# Editing a nanobody against a Cryosericum DUF488 family protein

The target, a DUF488 family protein from Cryosericum: MPKPIQAKRVYEEYSPDDGTRVLVERLWPRGFTRERLHADSWLREIAPTAELRTWYAHDVAKWPEFVTRYTAQFDTQPDLVESLLQIARHGPLTLLYAAKDTEHNSALVLLNYLKGQLKAR

The starting nanobody, numbered sequentially along its chain: QVQLVESGGGVVQAGGSLRLSCAASGSLDDFLNIAWYRQAPGNVRRLVAAIILRPDGPNYEDSVRGRFTISRDNAENTVSLQMNSLKPEDTAIYYCNVVRRLTFPSSSAFSWGQGTQVTVSS

All structures here were computed, and every effect on binding is a prediction drawn from them rather than a measurement.

## Round 1: I52N/A109I

According to the structural model, I52N/A109I sharply decreased binding, so the starting nanobody remained the working design. In CDR2, I52 had rested against target Q86 and H90, while A109 in CDR3 had skimmed target S41, W42, L43 and E45. The variant could not be placed reliably. Lost hydrophobic contact or crowding at 109 may have been responsible.

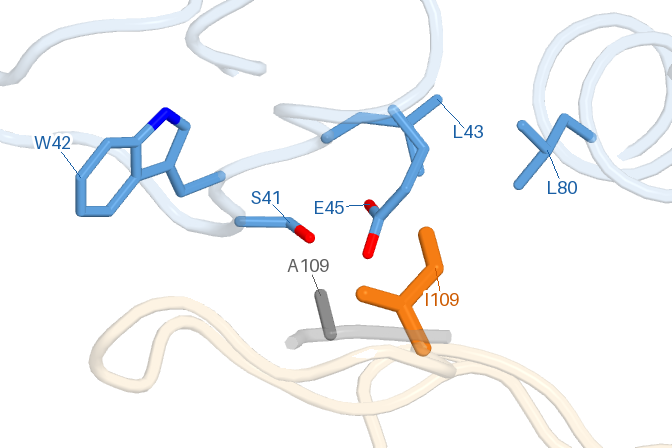
A109I beside target S41, W42, L43 and E45, with the old side chain gray, the new one orange and target residues blue. Here and below, any dashes link polar atoms that lie close in one sampled model; some don't hold up in repeat predictions, and the text doesn't count them.

## Round 2: R54L/N97S/R101S

With R54L/N97S/R101S, predicted binding fell far below that of the working design. Binder R54 had hydrogen-bonded to target T20, while N97 and R101 had grazed target S83 and D40, respectively. A leucine side chain cannot supply that hydrogen bond, but with three edits and no dependable complex, the cause stayed open.

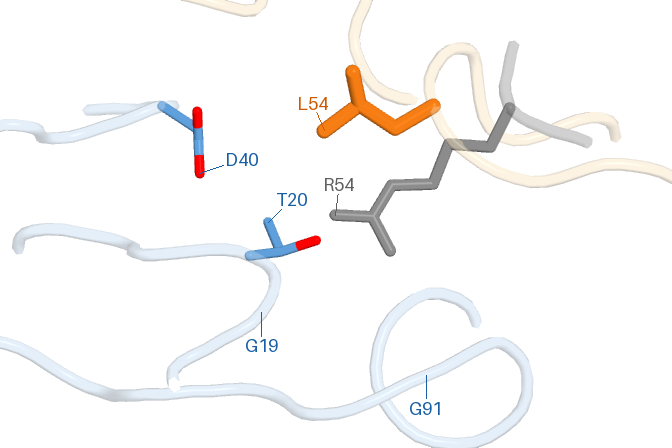
R54L near target G19, T20, D40 and G91.

## Round 3: L32Y/S106I

Swapping in L32Y/S106I gave a much weaker predicted binder. L32 in CDR1 had lain against target T20 and D40, and S106 in CDR3 against target W42. Both replacements added bulk that may not have fitted, although the new contacts were too uncertain to read.

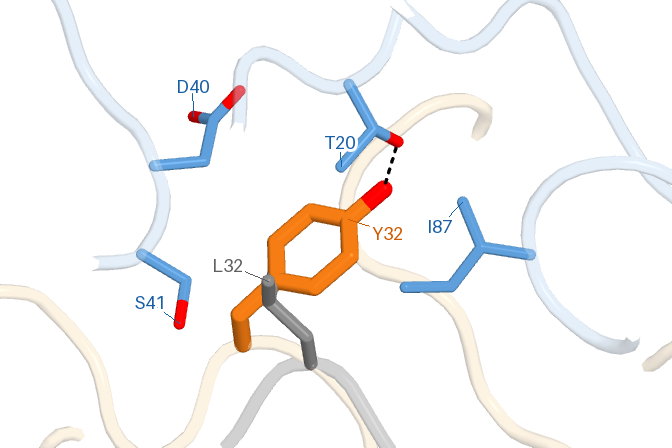
L32Y among target T20, D40, S41 and I87.

## Round 4: R101Y

On the computed evidence, R101Y was a loss for binding. The CDR3 arginine had only brushed target D40, and the tyrosine variant had no trustworthy placement. So faint a contact explained little, though a rigid aromatic ring may have suited the loop poorly.

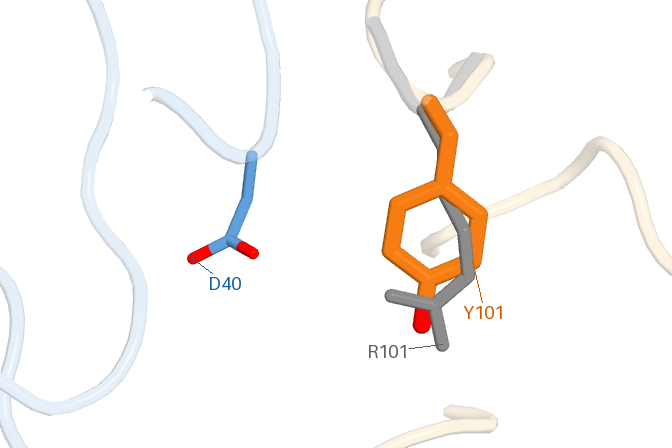
R101Y next to target D40.

## Round 5: A109R

The model indicated that A109R decreased binding. The alanine had sat just within reach of target S41, W42, L43 and E45. Arginine might in principle pair with that glutamate, but no convincing complex emerged. Together with round 1, this suggested limited room at binder position 109.

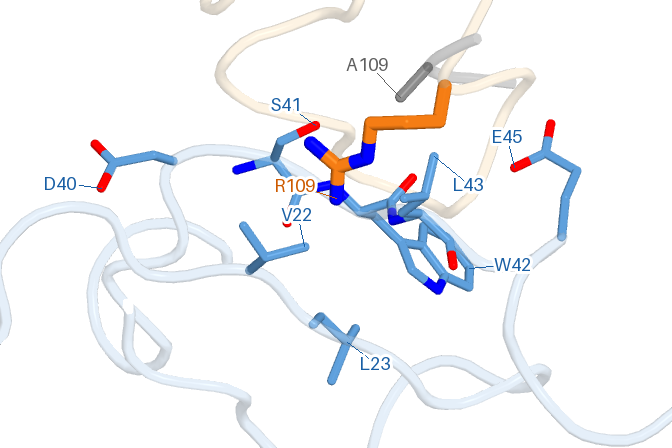
A109R, laid onto the earlier design's pose, with target D40, S41, W42, L43 and E45.

## Round 6: L102A

With L102A, the nanobody ranked below the working design in predicted binding. L102 in CDR3 had nestled among target W28, A39, S41 and W42, with a hydrogen bond between its backbone and that of target D40. The variant's position was uncertain. Alanine retains the backbone groups, so the loss probably reflected the missing hydrophobic bulk.

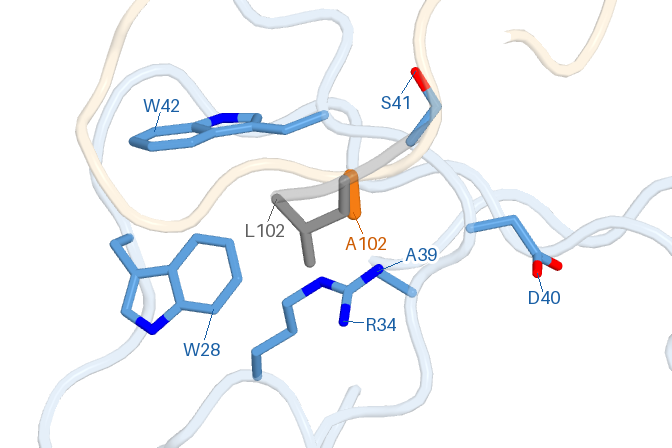
L102A among target W28, A39, D40, S41 and W42.

## Round 7: D56G/V99Y/S108G

Once D56G/V99Y/S108G was introduced, the nanobody was expected to bind far more weakly. Binder D56 had leaned on target H90, V99 had lightly met target S41 and S83, and S108 had hydrogen-bonded to target E45. No reliable arrangement replaced these contacts. Looser loops, a bulky tyrosine and the missing serine hydroxyl were all plausible causes.

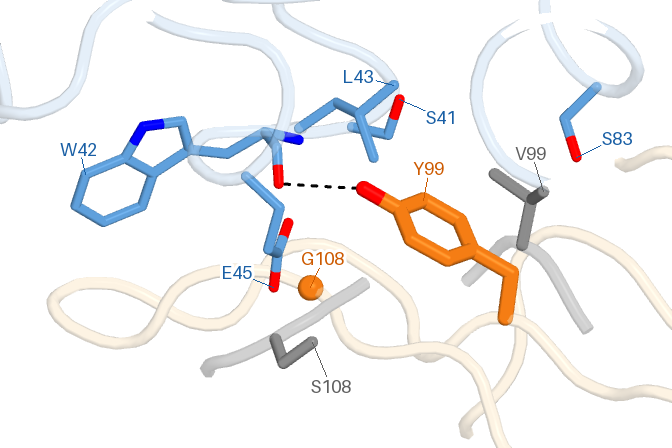
V99Y and S108G near target S41, W42, L43, E45 and S83.

## Round 8: R54K

Judged by the prediction, R54K was a gain for binding, and it entered the working design. The CDR2 arginine had hydrogen-bonded to target T20. Lysine instead bonded to the backbone of target G19 and lay against target D40, forming a salt bridge. Its compact charged tip may have reached the carboxylate more easily in this version of the loop.

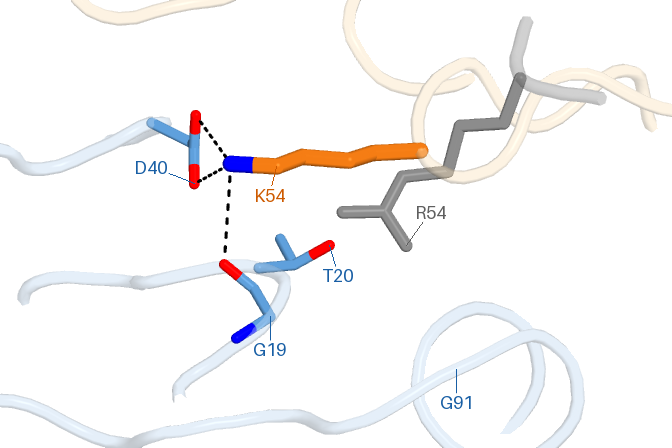
R54K with target G19, T20, D40 and G91.

## Round 9: P55D

In the structural model, P55D decreased binding, and it was set aside. The CDR2 proline had pressed against target H90, whereas aspartate hydrogen-bonded to it. Elsewhere, a backbone hydrogen bond from binder A109 to target E45 disappeared. In this setting, the new bond apparently did not offset that loss or the removal of proline's rigid ring.

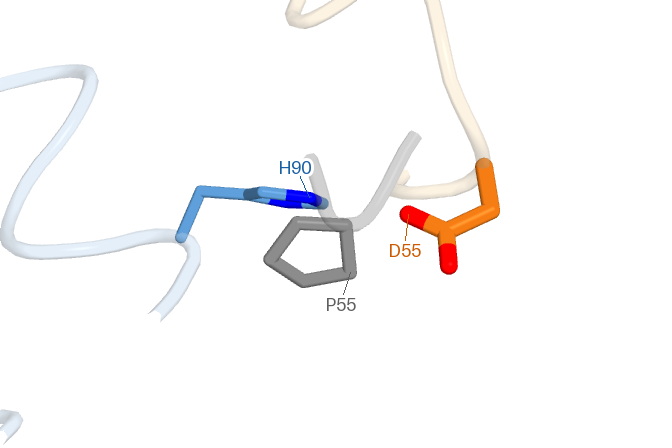
P55D beside target H90, with the old binder laid onto the new pose.

## Round 10: N59Y/R100L/F110L

With N59Y/R100L/F110L, computed binding dropped far below that of the working design. Binder N59 had hydrogen-bonded to target Q86, the R100 backbone had bonded to target S41, and F110 had covered target D79 and L80. The edits spanned CDR2 and CDR3, and without a credible complex none could be singled out.

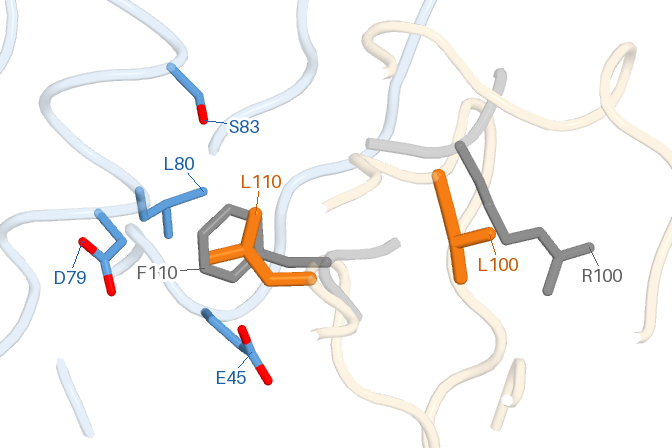
F110L and R100L with target E45, D79, L80 and S83.

## Round 11: G57L

After the G57L swap, the nanobody was predicted to bind much like the working design, which kept its glycine. Leucine turned a glancing contact with target H90 into a fuller one, and binder A50 settled against target Q86. However, K54 lost its hydrogen bond to target G19 and its salt bridge to target D40, and P55 parted from target H90. Gains and losses seemed to cancel.

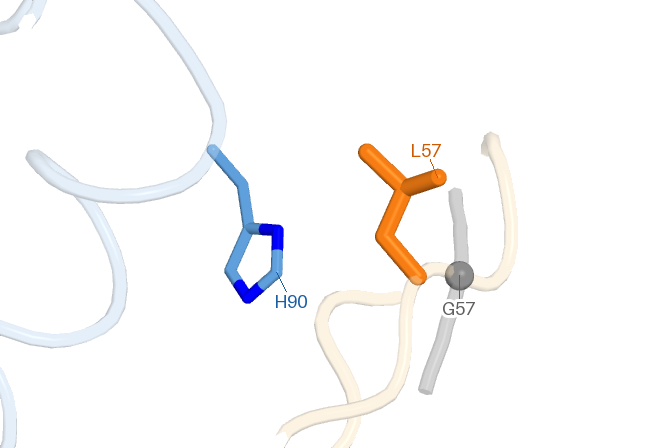
G57L next to target H90.

## Round 12: L32F/L102M

As modelled, L32F/L102M was a large loss for binding. L32 had contacted target T20 and D40. L102 had fitted against target W28, R34, S41 and W42 while pairing backbones with target D40. The variant's binding mode was unresolved. As in round 3, an aromatic ring at 32 accompanied a steep decline, but neither round tested it alone.

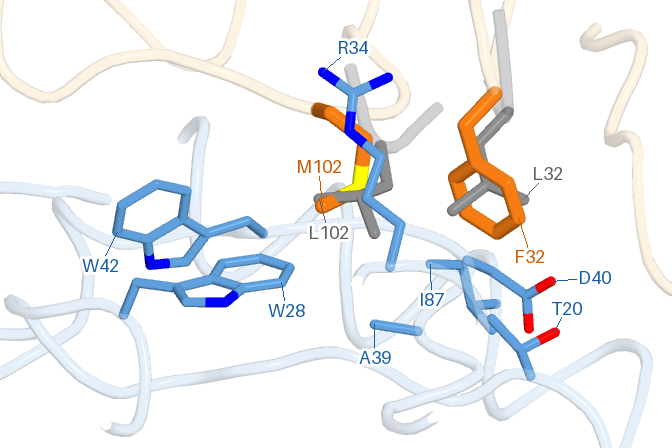
L102M and L32F among target T20, W28, R34, D40, W42 and I87.

## Round 13: I52F/P55D/P58T

According to the model, I52F/P55D/P58T increased binding, and all three CDR2 edits joined the working design. F52 kept isoleucine's contacts with target Q86 and H90 and also reached target I87. D55 again hydrogen-bonded to target H90, while T58 gave up proline's marginal contact with that histidine. Binder K54 lost its bonds to target G19 and D40, and L102 drew away from target R34.

Since P55D alone had been unfavorable, the gain presumably depended on one or both companions. Broader coverage of the target helix by phenylalanine was a plausible contribution, though never isolated.

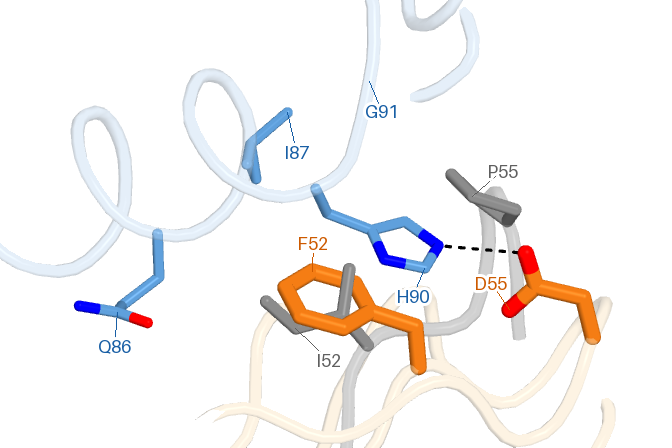
I52F and P55D beside target Q86, I87, H90 and G91.

## Round 14: N59M/P105R/F110I

With N59M/P105R/F110I, the nanobody ranked alongside the working design in predicted binding, and the edits were not kept. M59 traded a hydrogen bond to target Q86 for close contact with target Q86, R89 and H90. R105 grazed target R44, where proline had lacked a stable partner. F110 had met target D79, L80 and S83, whereas I110 met target L43 and L80. Binder Y37 gained a hydrogen bond to target Q86, and L102 returned to target R34. The exchanges appeared roughly even.

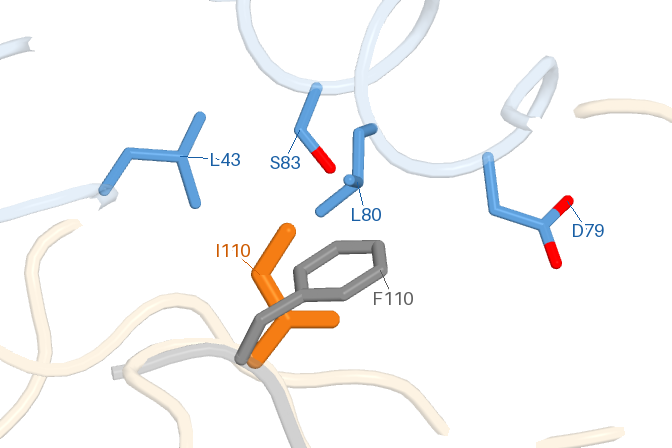
F110I among target L43, D79, L80 and S83.

## Round 15: N59Q

Swapping in N59Q left expected binding about the same, so asparagine stayed. N59 had hydrogen-bonded to target Q86, and the longer glutamine lay along that residue and bonded to its backbone. Binder N33 and Y37 also gained hydrogen bonds to target Q86. These may have added little because polar groups must give up bonds to water to form them.

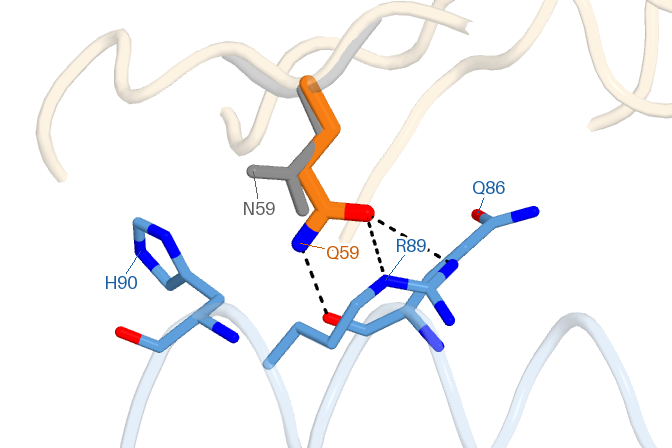
N59Q near target Q86, R89 and H90.

## Round 16: N33I/F104D

By the computed comparison, N33I/F104D was a gain for binding, and both edits were carried forward. In CDR1, I33 fitted against target I87, which asparagine had scarcely reached. In CDR3, D104 made only slight contact with target R34, where phenylalanine had rested. Framework Y37 gained contact with target D79, and the P105 backbone hydrogen-bonded to target R44. Pairing two hydrophobic isoleucines may have helped, as may placing a negative charge near target arginines, but the effects were not separated.

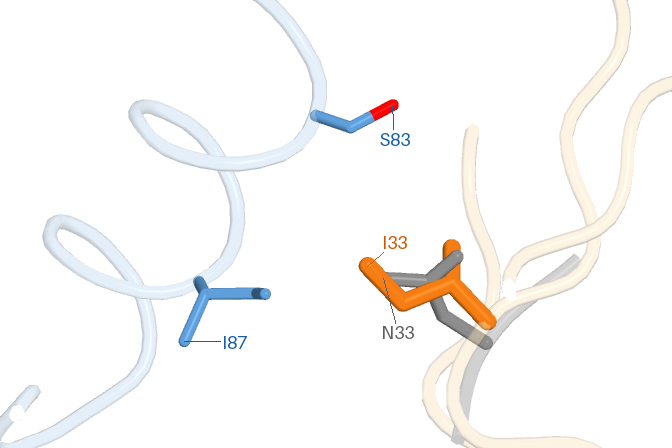
N33I beside target S83 and I87.

## Round 17: R101L

The structural model showed R101L leaving binding essentially unaffected, and arginine was retained. Leucine sat more closely against target D40 than arginine had, but a nonpolar group probably gained little beside a carboxylate. The positive charge at binder position 101 appeared dispensable.

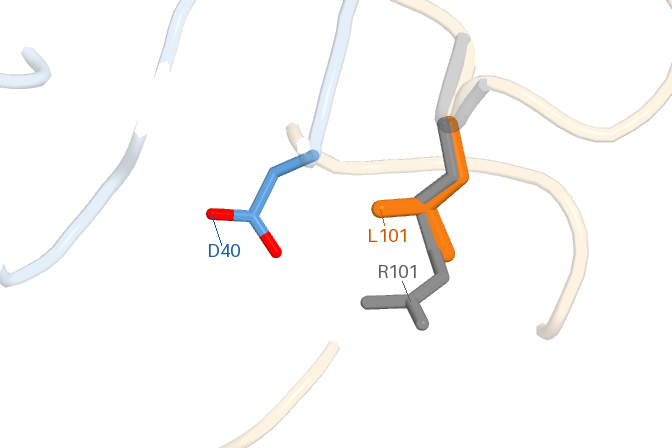
R101L next to target D40.

## Round 18: K54R

With K54R, predicted binding stayed about level with the working design, which kept lysine. Neither side chain held a lasting contact with the target. Lysine's advantage in round 8 therefore seemed to have depended on surroundings that later edits changed.

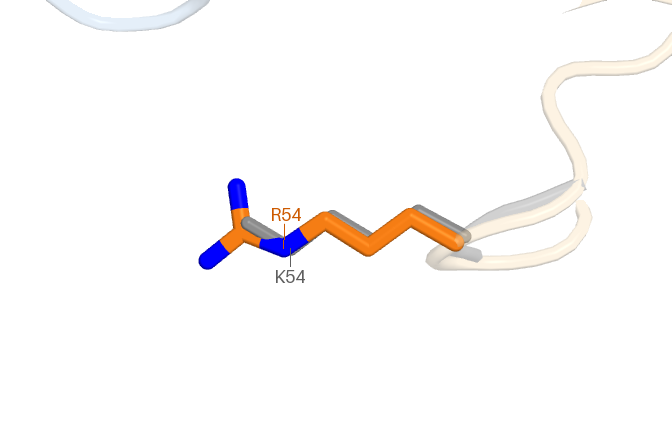
K54R, with no target residue close enough to be drawn.

## The resulting design

The best design overall came from round 16 and carried N33I/I52F/R54K/P55D/P58T/F104D. It ranked far above the starting nanobody in predicted binding, and its interface was modelled with confidence.

Its sequence: QVQLVESGGGVVQAGGSLRLSCAASGSLDDFLIIAWYRQAPGNVRRLVAAIFLKDDGTNYEDSVRGRFTISRDNAENTVSLQMNSLKPEDTAIYYCNVVRRLTDPSSSAFSWGQGTQVTVSS

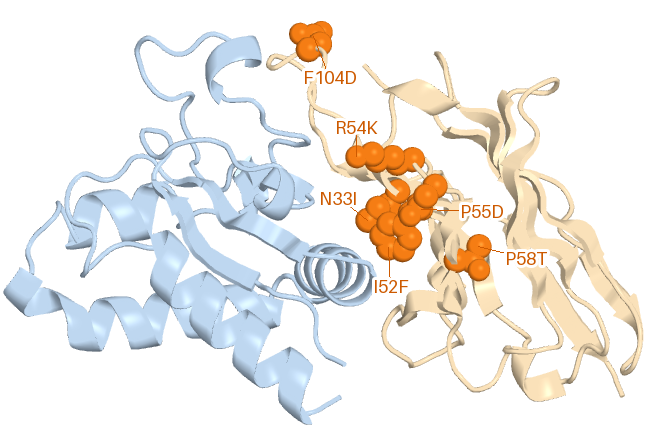
The whole final complex, with the target pale blue, the binder pale orange and side chains that differ from the start as orange spheres.

## What this target wants from a binder

The predictions favored hydrophobic coverage of the target helix bearing E82, Q86, I87 and H90, supplied by binder L32, I33, L47 and F52. Polar partners accompanied it, with D55 bonding to target H90 and N59 to target Q86, although position 59 tolerated alternatives. Target D79 took a salt bridge from framework R45 and aromatic contacts from binder Y37, F110 and W112.

Along the neighboring target loops, the models favored leucine at binder position 102, set against target W28, A39 and S41. CDR3 backbone groups at 100, 102, 103 and 105 bonded to target S41, D40, R34 and R44, respectively, and the small polar S108 bonded to target E45.

Single edits argued against alanine at binder position 102, arginine at 109, tyrosine at 101 and P55D on its own. Combined edits cast less certain doubt on aromatic residues at 32 and asparagine at 52. An added hydrogen bond or contact did not by itself ensure better predicted binding.